Researcher: I have two sequences to discuss.
Target, a MerR-family transcriptional regulator from Anaerofustis, possibly one domain of it: MKYTITQASNILDCKPYLLRFYEDEFELQIPRGSNNRRYYTTKEIDIFRYIEALKGEGKRNKEIKETLHKSKDEIIFEEIEEEKPKEEDNNITCLIKTINSLREEIENLKQQDAFKQRDELITENARLKMKLKEKSYELSILKEKYNALKQAKKRSLFKFE
Starting nanobody, the first reference: QVQLVESGGGLVQAGDSLRLACAASGINLRNYNMGWFRQAPGKEREYIARIRTTDGSAYYADSVKGRYTISRDNAKNTAYLQMNSLKPEDTANYYCAAALPLGPTRRESKYRYWGQGTQVTVSS

A model of the two together, with the target as the first chain:
Amino acid sequence: MKYTITQASNILDCKPYLLRFYEDEFELQIPRGSNNRRYYTTKEIDIFRYIEALKGEGKRNKEIKETLHKSKDEIIFEEIEEEKPKEEDNNITCLIKTINSLREEIENLKQQDAFKQRDELITENARLKMKLKEKSYELSILKEKYNALKQAKKRSLFKFE
Amino acid sequence: QVQLVESGGGLVQAGDSLRLACAASGINLRNYNMGWFRQAPGKEREYIARIRTTDGSAYYADSVKGRYTISRDNAKNTAYLQMNSLKPEDTANYYCAAALPLGPTRRESKYRYWGQGTQVTVSS
Repeated sequence: MKYTITQASNILDCKPYLLRFYEDEFELQIPRGSNNRRYYTTKEIDIFRYIEALKGEGKRNKEIKETLHKSKDEIIFEEIEEEKPKEEDNNITCLIKTINSLREEIENLKQQDAFKQRDELITENARLKMKLKEKSYELSILKEKYNALKQAKKRSLFKFE
Repeated sequence: QVQLVESGGGLVQAGDSLRLACAASGINLRNYNMGWFRQAPGKEREYIARIRTTDGSAYYADSVKGRYTISRDNAKNTAYLQMNSLKPEDTANYYCAAALPLGPTRRESKYRYWGQGTQVTVSS
């Protein structure tokens, strides 16, 4: 899966400029697509998480950079060596778990019904405000066209011979 | 100081369910791959499950497939292991562990931080 810088920064809960700063600071090889735009895979996101973890442990940027360059060949990850578990054979157990989870969600929703109605109204209000802005713009364009036609009609009345 | 503290273990009967929790302090779990291991008496510690921090993908050992579910709540800085349809052979000391997100993560040698363990005993 390929992510844009915006998508990657949202996953990492950071601002896009931090990803560019890390690229430069740690001399990372961020892949680029055919249009020369950066893209990020889970490999790149793992690298950023690794950097964040070492910074949280108090490592200095120099130490982190050295560790990253020593570990370059180990970055490629091994889902290959992990058997992917196939789908569960216990369908009844999964259904019961799902039913119990849904029951809990329903009880929570019943308690939060007033908040849900409020949130829906807030969303609708925002939608209507945007639609109002759109109609105001359309109206201003129509007024401009009406005034142009009105002035063309005035010129036509003066063409008398 | 980094600390991982497991909880939720206990004595249950075969077929029961348990949910283990692993509360972390001193690290931000969002930056680590989390894993669960177990050690039955007289045996080597066994990899059970892991969850990747990057995309939340979960992986399981064959011995627990379909019965266990690993999850995490980054806001509570806690990882969980839901264990269903427990069997007497699941009796073990269960450990949570945290690994940096690079390299293979089912090897216990790649895990930097370990909890003290919580005992799960399943009687028949």
How does this starting design sit on the target?

Modeller: MerR proteins are DNA-binding regulators, and the surface used here is mostly helical, running from the target's Thr42 to Glu57, with a loop around Ile75 to Ile80 beside it. Both the complexes and the binding outcomes discussed here are computed predictions; nothing has been measured. Binder residues are numbered straight along the chain, not by an antibody scheme.

In CDR1, the binder's Arg30 and Asn31 hydrogen-bond to the target's Arg49, Arg30 through its backbone, while Tyr32 rests on Ala53 and hydrogen-bonds to Glu57. In CDR2, Arg50 and Arg52 form salt bridges with Glu82 and Asp46, and Thr54 sits against Thr42 and Ile45 with a hydrogen bond to Asp46. In CDR3, Leu100, Pro101 and Leu102 cover the area around the target's Tyr50, and Arg112 and Tyr113 both reach Glu57.

Researcher: Take p.Tyr32Leu/p.Thr105Phe, one replacement in CDR1 and one in CDR3. Choose a label: beneficial, detrimental or neutral?

Modeller: Detrimental, by prediction, so the reference stays. The binder's Tyr32 gives up its hydrogen bond to the target's Glu57, and Leu32 keeps only a faint touch on Ala53. Leucine has no polar group to offer Glu57, which probably contributes. Residue 105 makes no steady contact before or after, though the pose also shifts.

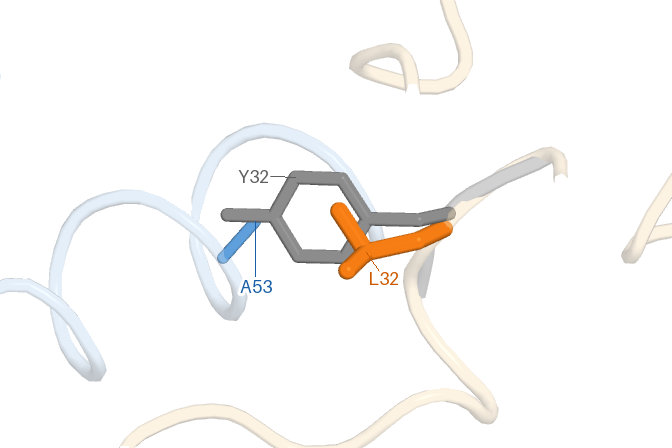
p.Tyr32Leu near the target's Ala53, with the old side chain in gray, the new one in orange and target residues in blue. Throughout, dashed lines are the polar contacts of just the one model drawn; some don't hold up in repeat predictions, and the text doesn't count them.

Researcher: Now p.Leu100Met/p.Arg106Gly, both in CDR3. Does this mutant bind the target more or less avidly than the reference?

Modeller: Less avidly, according to the model, and the reference is unchanged. Met100 still covers the target's Tyr50 and Leu54 and even adds Ala53. Arg106 has only a slight contact with Glu81 and Glu82, which glycine loses. The contacts don't clearly explain the drop, and the two replacements can't be separated.

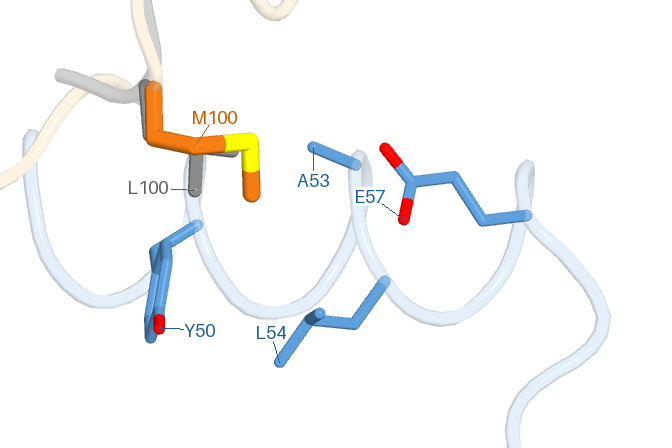
p.Leu100Met beside the target's Tyr50, Ala53, Leu54 and Glu57.

Researcher: Next is p.Asn33Ser/p.Arg112Leu, at the end of CDR1 and late in CDR3. What happens to binding?

Modeller: Binding decreases sharply in the prediction, and the reference holds. Asn33 has no steady target contact, whereas Arg112 lies against the target's Glu57 and forms a salt bridge with it. The mutant's complex isn't reliably placed, so its new contacts can't be read. Leucine can't replace arginine's positive charge, a likely part of the problem.

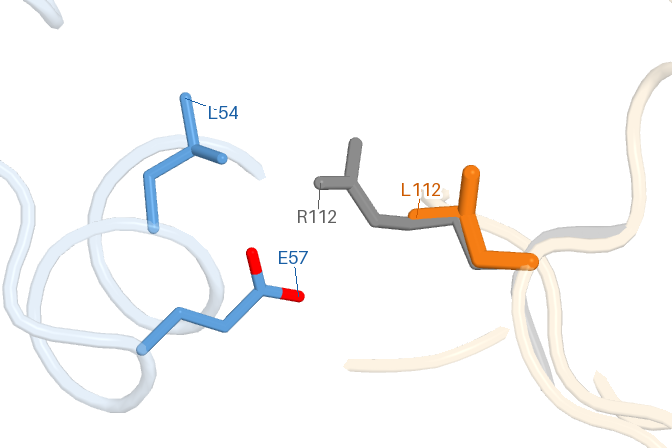
p.Arg112Leu near the target's Leu54 and Glu57, with the mutant laid onto the earlier pose.

Researcher: After p.Tyr32Glu/p.Gly103Arg, does the binder hold the target more or less avidly?

Modeller: Much less avidly, it seems from the prediction; the reference stays. Tyr32 normally touches the target's Ala53 and hydrogen-bonds to Glu57, while Gly103 only brushes Glu74. The new pose is unreliable. A glutamate at 32 would probably bring negative charge towards the negative Glu57, but the effect of Arg103 can't be told apart from it.

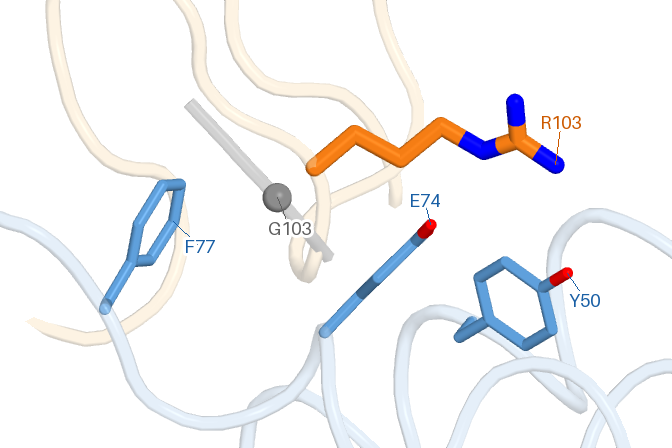
p.Gly103Arg near the target's Tyr50, Glu74 and Phe77, with the mutant laid onto the earlier pose.

Researcher: Does p.Arg52Val/p.Pro101Ser, in CDR2 and CDR3, reduce the binder's affinity for the target?

Modeller: Yes, the predicted affinity falls, and the reference is kept. Arg52 forms a salt bridge with the target's Asp46, and Pro101 lies against Asp46, Arg49 and Tyr50. Neither new side chain can be placed with confidence. Valine is uncharged, so loss of the salt bridge is a plausible cause; what Ser101 does remains open.

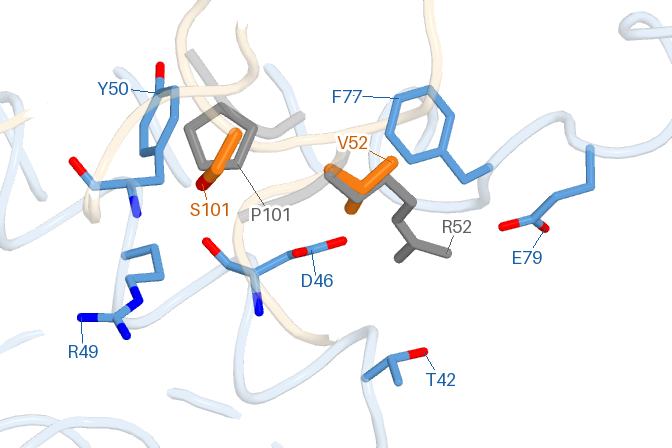
p.Arg52Val and p.Pro101Ser near the target's Thr42, Asp46, Arg49, Tyr50, Phe77 and Glu79, with the mutant laid onto the earlier pose.

Researcher: Consider p.Thr54Ala/p.Arg107Thr, again CDR2 plus CDR3. Does it make the binder stick better to the target?

Modeller: Yes, predicted binding improves, and this mutant becomes the reference. Ala54 keeps Thr54's contact with the target's Thr42 and Ile45 but loses the hydrogen bond to Asp46. Residue 107 has no steady contact either way. As the pose shifts, the binder's Pro104 gains contact with Ile76. That may help, but the contacts don't settle why the pair does better.

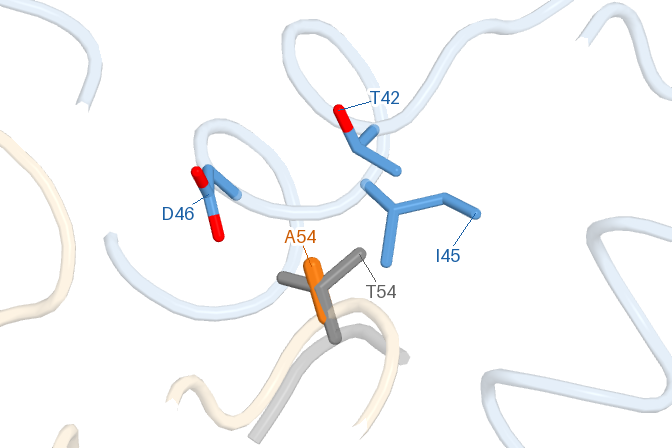
p.Thr54Ala beside the target's Thr42, Ile45 and Asp46.

Researcher: On that new reference, p.Leu100Arg/p.Tyr113Leu: beneficial, detrimental or neutral?

Modeller: Strongly detrimental, the model predicts, so the reference remains. Arg100 still lies on the target's Tyr50 and Leu54 and gains a salt bridge with Glu57, yet Leu113 loses Tyr113's hydrogen bond to that same glutamate. Contacts from the binder's Ala54, Pro104 and Arg112 also disappear as the pose moves. One new salt bridge apparently doesn't make up for these losses.

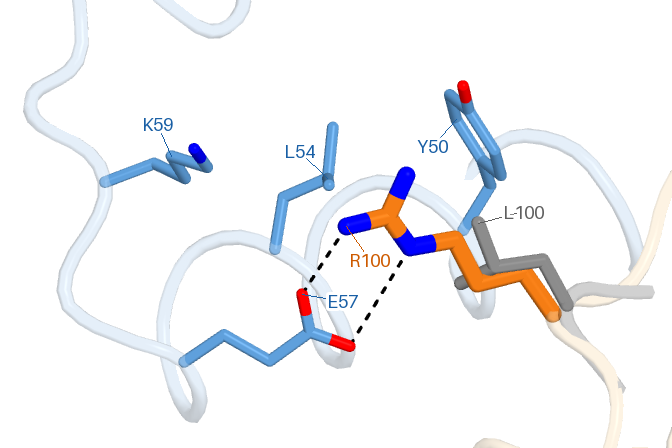
p.Leu100Arg near the target's Tyr50, Leu54, Glu57 and Lys59.

Researcher: With p.Arg50Gln/p.Arg52Gln, two CDR2 replacements, is binding more or less avid than the reference?

Modeller: Less avid, by prediction, and the reference carries on. In the reference, Arg50 forms salt bridges with the target's Glu78 and Glu82, and Arg52 forms one with Asp46 while also lying against Glu78. Neither glutamine makes steady contact. Glutamine is polar but uncharged, so it probably suits this acidic patch less well. Some CDR3 contacts go too.

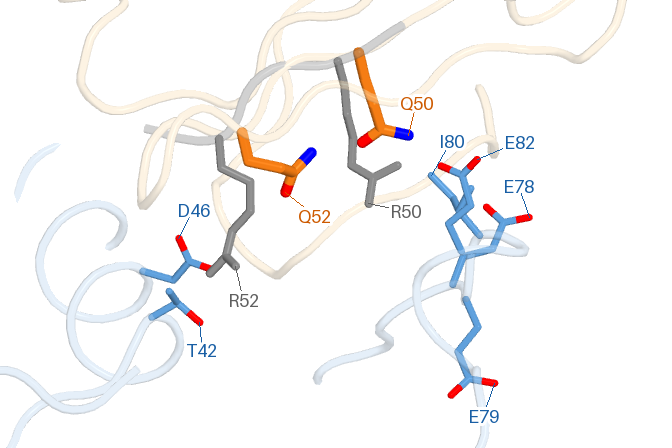
p.Arg50Gln and p.Arg52Gln near the target's Thr42, Asp46, Glu78, Glu79, Ile80 and Glu82.

Researcher: Then p.Pro101Thr/p.Pro104Arg, both in CDR3. What happens to binding?

Modeller: Predicted binding increases, and this mutant is the new reference. Pro101 touches the target's Asp46, Arg49 and Tyr50. Thr101 stays against Asp46 and Arg49, and its side chain adds hydrogen bonds to the backbone of Asp46 and Tyr50. Those bonds, which proline's side chain can't make, are a likely contributor. Arg104 has only light contact with Ile76 and Glu78, where Pro104 sat on Ile76, so its share is unclear.

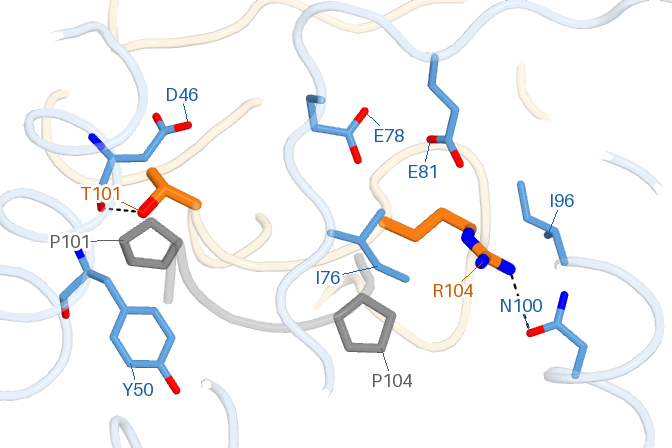
p.Pro101Thr and p.Pro104Arg near target residues including Asp46, Tyr50, Ile76, Glu78 and Glu81.

Researcher: After p.Arg30Gln/p.Leu100Ile, is the target bound more or less avidly?

Modeller: Far less avidly, it seems from the model; the reference stays. Arg30 now has a salt bridge with the target's Asp13 as well as its backbone hydrogen bond to Arg49, and Leu100 covers Tyr50 and Leu54. The mutant's pose is uncertain. Glutamine's missing charge may matter, but the isoleucine could be equally to blame.

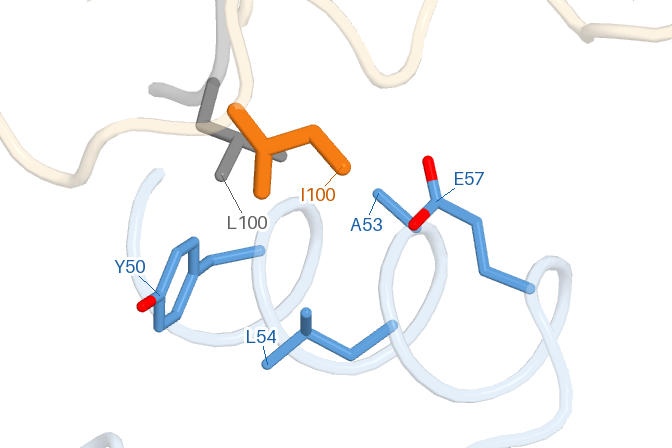
p.Leu100Ile near the target's Tyr50, Ala53, Leu54 and Glu57.

Researcher: Does p.Asn31Tyr/p.Arg52Leu reduce affinity?

Modeller: Yes, the predicted affinity drops heavily, leaving the reference in place. Asn31 hydrogen-bonds to the target's Arg49 and sits against Glu52 and Ala53. Arg52 pairs with Asp46 and also hydrogen-bonds to Thr42. No trustworthy pose shows what replaces them. Leucine can't carry Arg52's charge, and tyrosine's greater bulk may not fit where Asn31 sits.

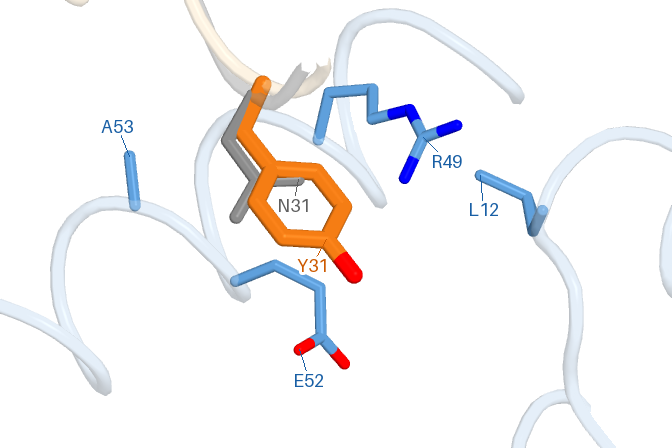
p.Asn31Tyr near the target's Leu12, Arg49, Glu52 and Ala53, with the mutant laid onto the earlier pose.

Researcher: Does p.Lys110Tyr/p.Arg112Tyr, late in CDR3, make the binder stick better?

Modeller: No, binding is predicted to be much worse, and the reference is retained. Lys110 has no steady target contact, but Arg112 holds Glu57 through a salt bridge. The mutant isn't placed with confidence. As with leucine at 112, the positive charge is gone, which probably hurts.

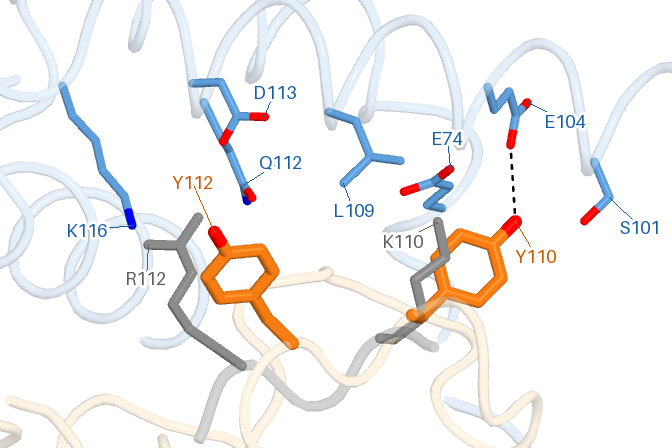
p.Lys110Tyr and p.Arg112Tyr in the modelled pose, near target residues including Glu74, Glu104, Leu109 and Lys116.

Researcher: Label p.Tyr32Ile/p.Lys110Glu: beneficial, detrimental or neutral?

Modeller: Detrimental, and by a wide margin in the prediction; the reference doesn't change. Tyr32 again supplies contact with the target's Ala53 and a hydrogen bond to Glu57, and isoleucine has no polar group for the latter. Lys110 makes no steady contact, though its change to a negative side chain may still matter. The pose is too uncertain to say more.

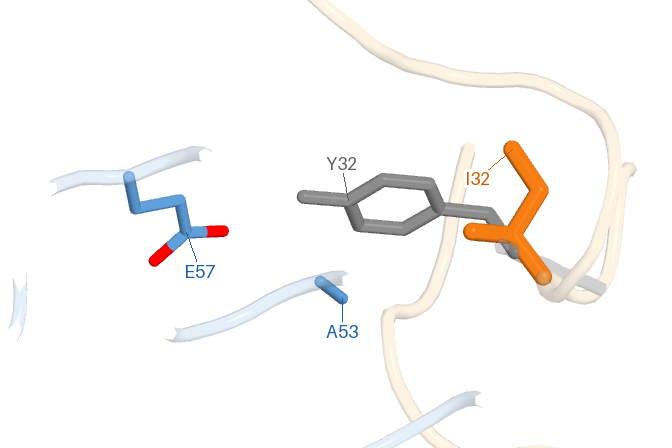
p.Tyr32Ile near the target's Ala53 and Glu57, with the mutant laid onto the earlier pose.

Researcher: And p.Arg30Tyr/p.Lys110Ser: more or less avid than the reference?

Modeller: Less avid, the model suggests, so the reference stands. Tyr30 keeps the backbone hydrogen bond to the target's Arg49, adds one from its side chain, and bonds to the backbone of Ile11. What it loses is Arg30's salt bridge with Asp13, because tyrosine is uncharged. That loss may outweigh the gains. Residue 110 has no steady contact in either version.

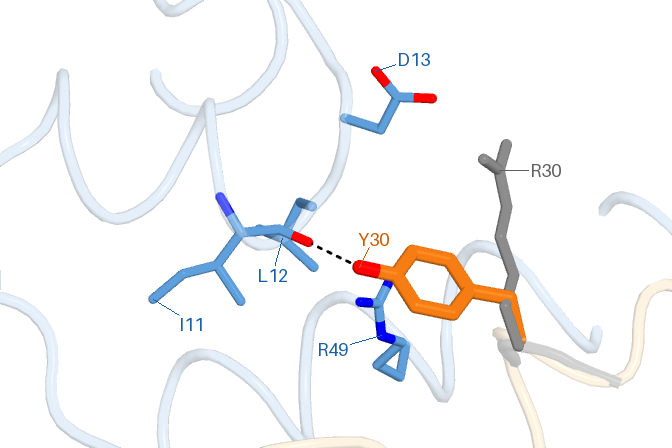
p.Arg30Tyr near the target's Ile11, Leu12, Asp13 and Arg49.

Researcher: What happens to binding with p.Tyr111Asn/p.Tyr113Phe, at the end of CDR3?

Modeller: Binding increases in the prediction, and this mutant takes over as the reference. Phe113 trades Tyr113's hydrogen bond to the target's Glu57 for direct contact with the same residue. Residue 111 has no steady contact before or after. Phenylalanine keeps the aromatic ring, which may be enough here, but the contacts don't explain the gain: Thr101 loses its touch on Arg49, and Arg112 comes near the like-charged Lys59.

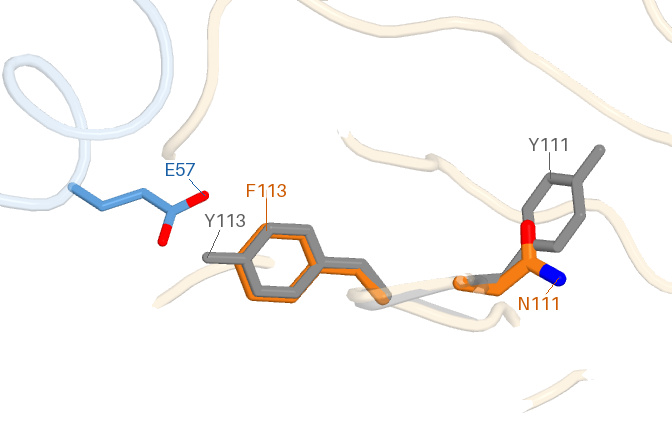
p.Tyr111Asn and p.Tyr113Phe near the target's Glu57.

Researcher: After p.Gly56Leu/p.Arg112Tyr, in CDR2 and CDR3, is binding more or less avid?

Modeller: Far less avid, it appears from the prediction, and the reference is kept. Arg112 loses its contact and salt bridge with the target's Glu57, and Tyr112 finds no steady partner. Leu56 makes no steady contact, just like Gly56. Loss of the positive charge at 112 is again the likeliest reason, though Leu56 can't be cleared.

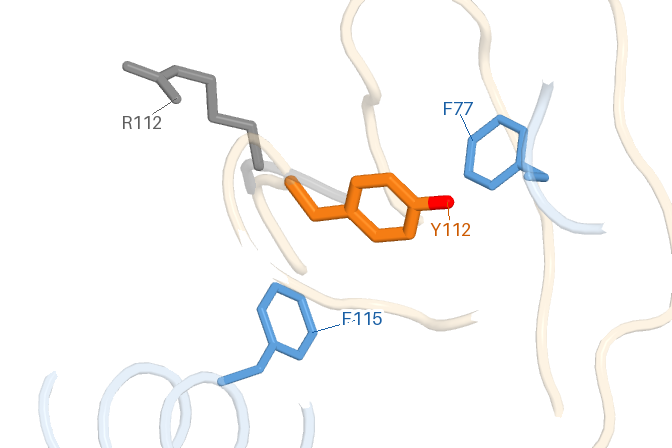
p.Arg112Tyr near the target's Phe77 and Phe115.

Researcher: Does p.Thr101Pro/p.Phe113Tyr, which restores the starting residues at both positions, reduce affinity?

Modeller: Yes, by a large margin in the prediction, so the reference stays. Pro101 regains contact with the target's Asp46, Arg49 and Tyr50 but loses Thr101's hydrogen bonds to the backbone of Asp46 and Tyr50. Tyr113 touches Glu57 and hydrogen-bonds to it, and the binder's Thr53 gains a bond to Arg49. The lost threonine bonds may count, but the contacts alone don't account for so large a fall.

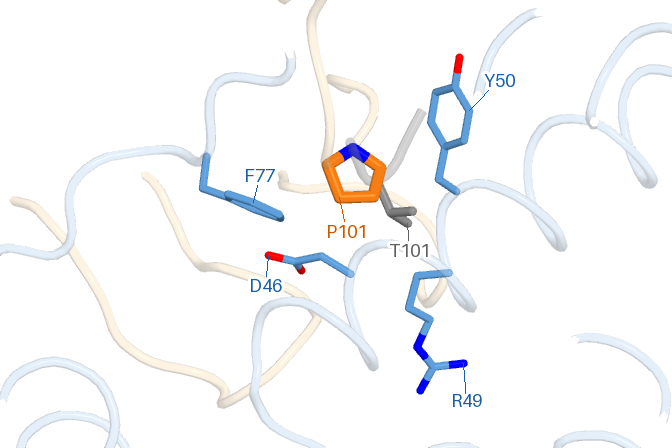
p.Thr101Pro near the target's Asp46, Arg49, Tyr50 and Phe77.

Researcher: Which design is best overall, and what does this target want from a binder?

Modeller: The best is the p.Tyr111Asn/p.Tyr113Phe mutant, which also carries Ala54, Thr101, Arg104 and Thr107. It is predicted to bind far better than the starting design.
Final design: QVQLVESGGGLVQAGDSLRLACAASGINLRNYNMGWFRQAPGKEREYIARIRTADGSAYYADSVKGRYTISRDNAKNTAYLQMNSLKPEDTANYYCAAALTLGRTRTESKNRFWGQGTQVTVSS

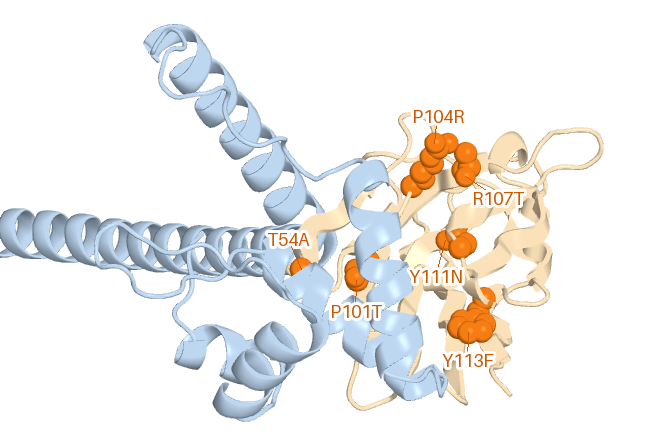
The whole final complex, with the target in pale blue, the binder in pale orange and the side chains that differ from the start as orange spheres.

The predictions favor positive charge opposite the target's acidic residues. Arg112 facing Glu57 is the steadiest case: leucine once and tyrosine twice all come with large losses. Arg52 facing Asp46 follows the same pattern with valine, glutamine and leucine, as does Arg30 near Asp13 with glutamine and tyrosine. Each of these replacements has a partner, so the size of each effect stays uncertain.

Tyr32 is best left alone, as leucine, glutamate and isoleucine all accompany losses; an aromatic side chain with a polar group suits Ala53 and Glu57. Leu100 over Tyr50 and Leu54 is also worth keeping, since methionine, arginine and isoleucine all appear in weaker mutants. Asn31 is tested only once, so the case for it is thinner.

At 101, a small side chain that can hydrogen-bond to the target's backbone looks favorable. Threonine appears in a gain and its removal in a loss, while serine is tested only alongside the loss of Arg52. At 113, phenylalanine is favored over tyrosine, though never in isolation, and leucine appears in a poor mutant. At 54, alanine is tolerated despite losing a hydrogen bond.

What to avoid, then, is uncharged side chains in place of the arginines at 30, 52 and 112, and a negative one at 32. Nor should contacts be simply counted: several mutants gain some and are still predicted to bind worse.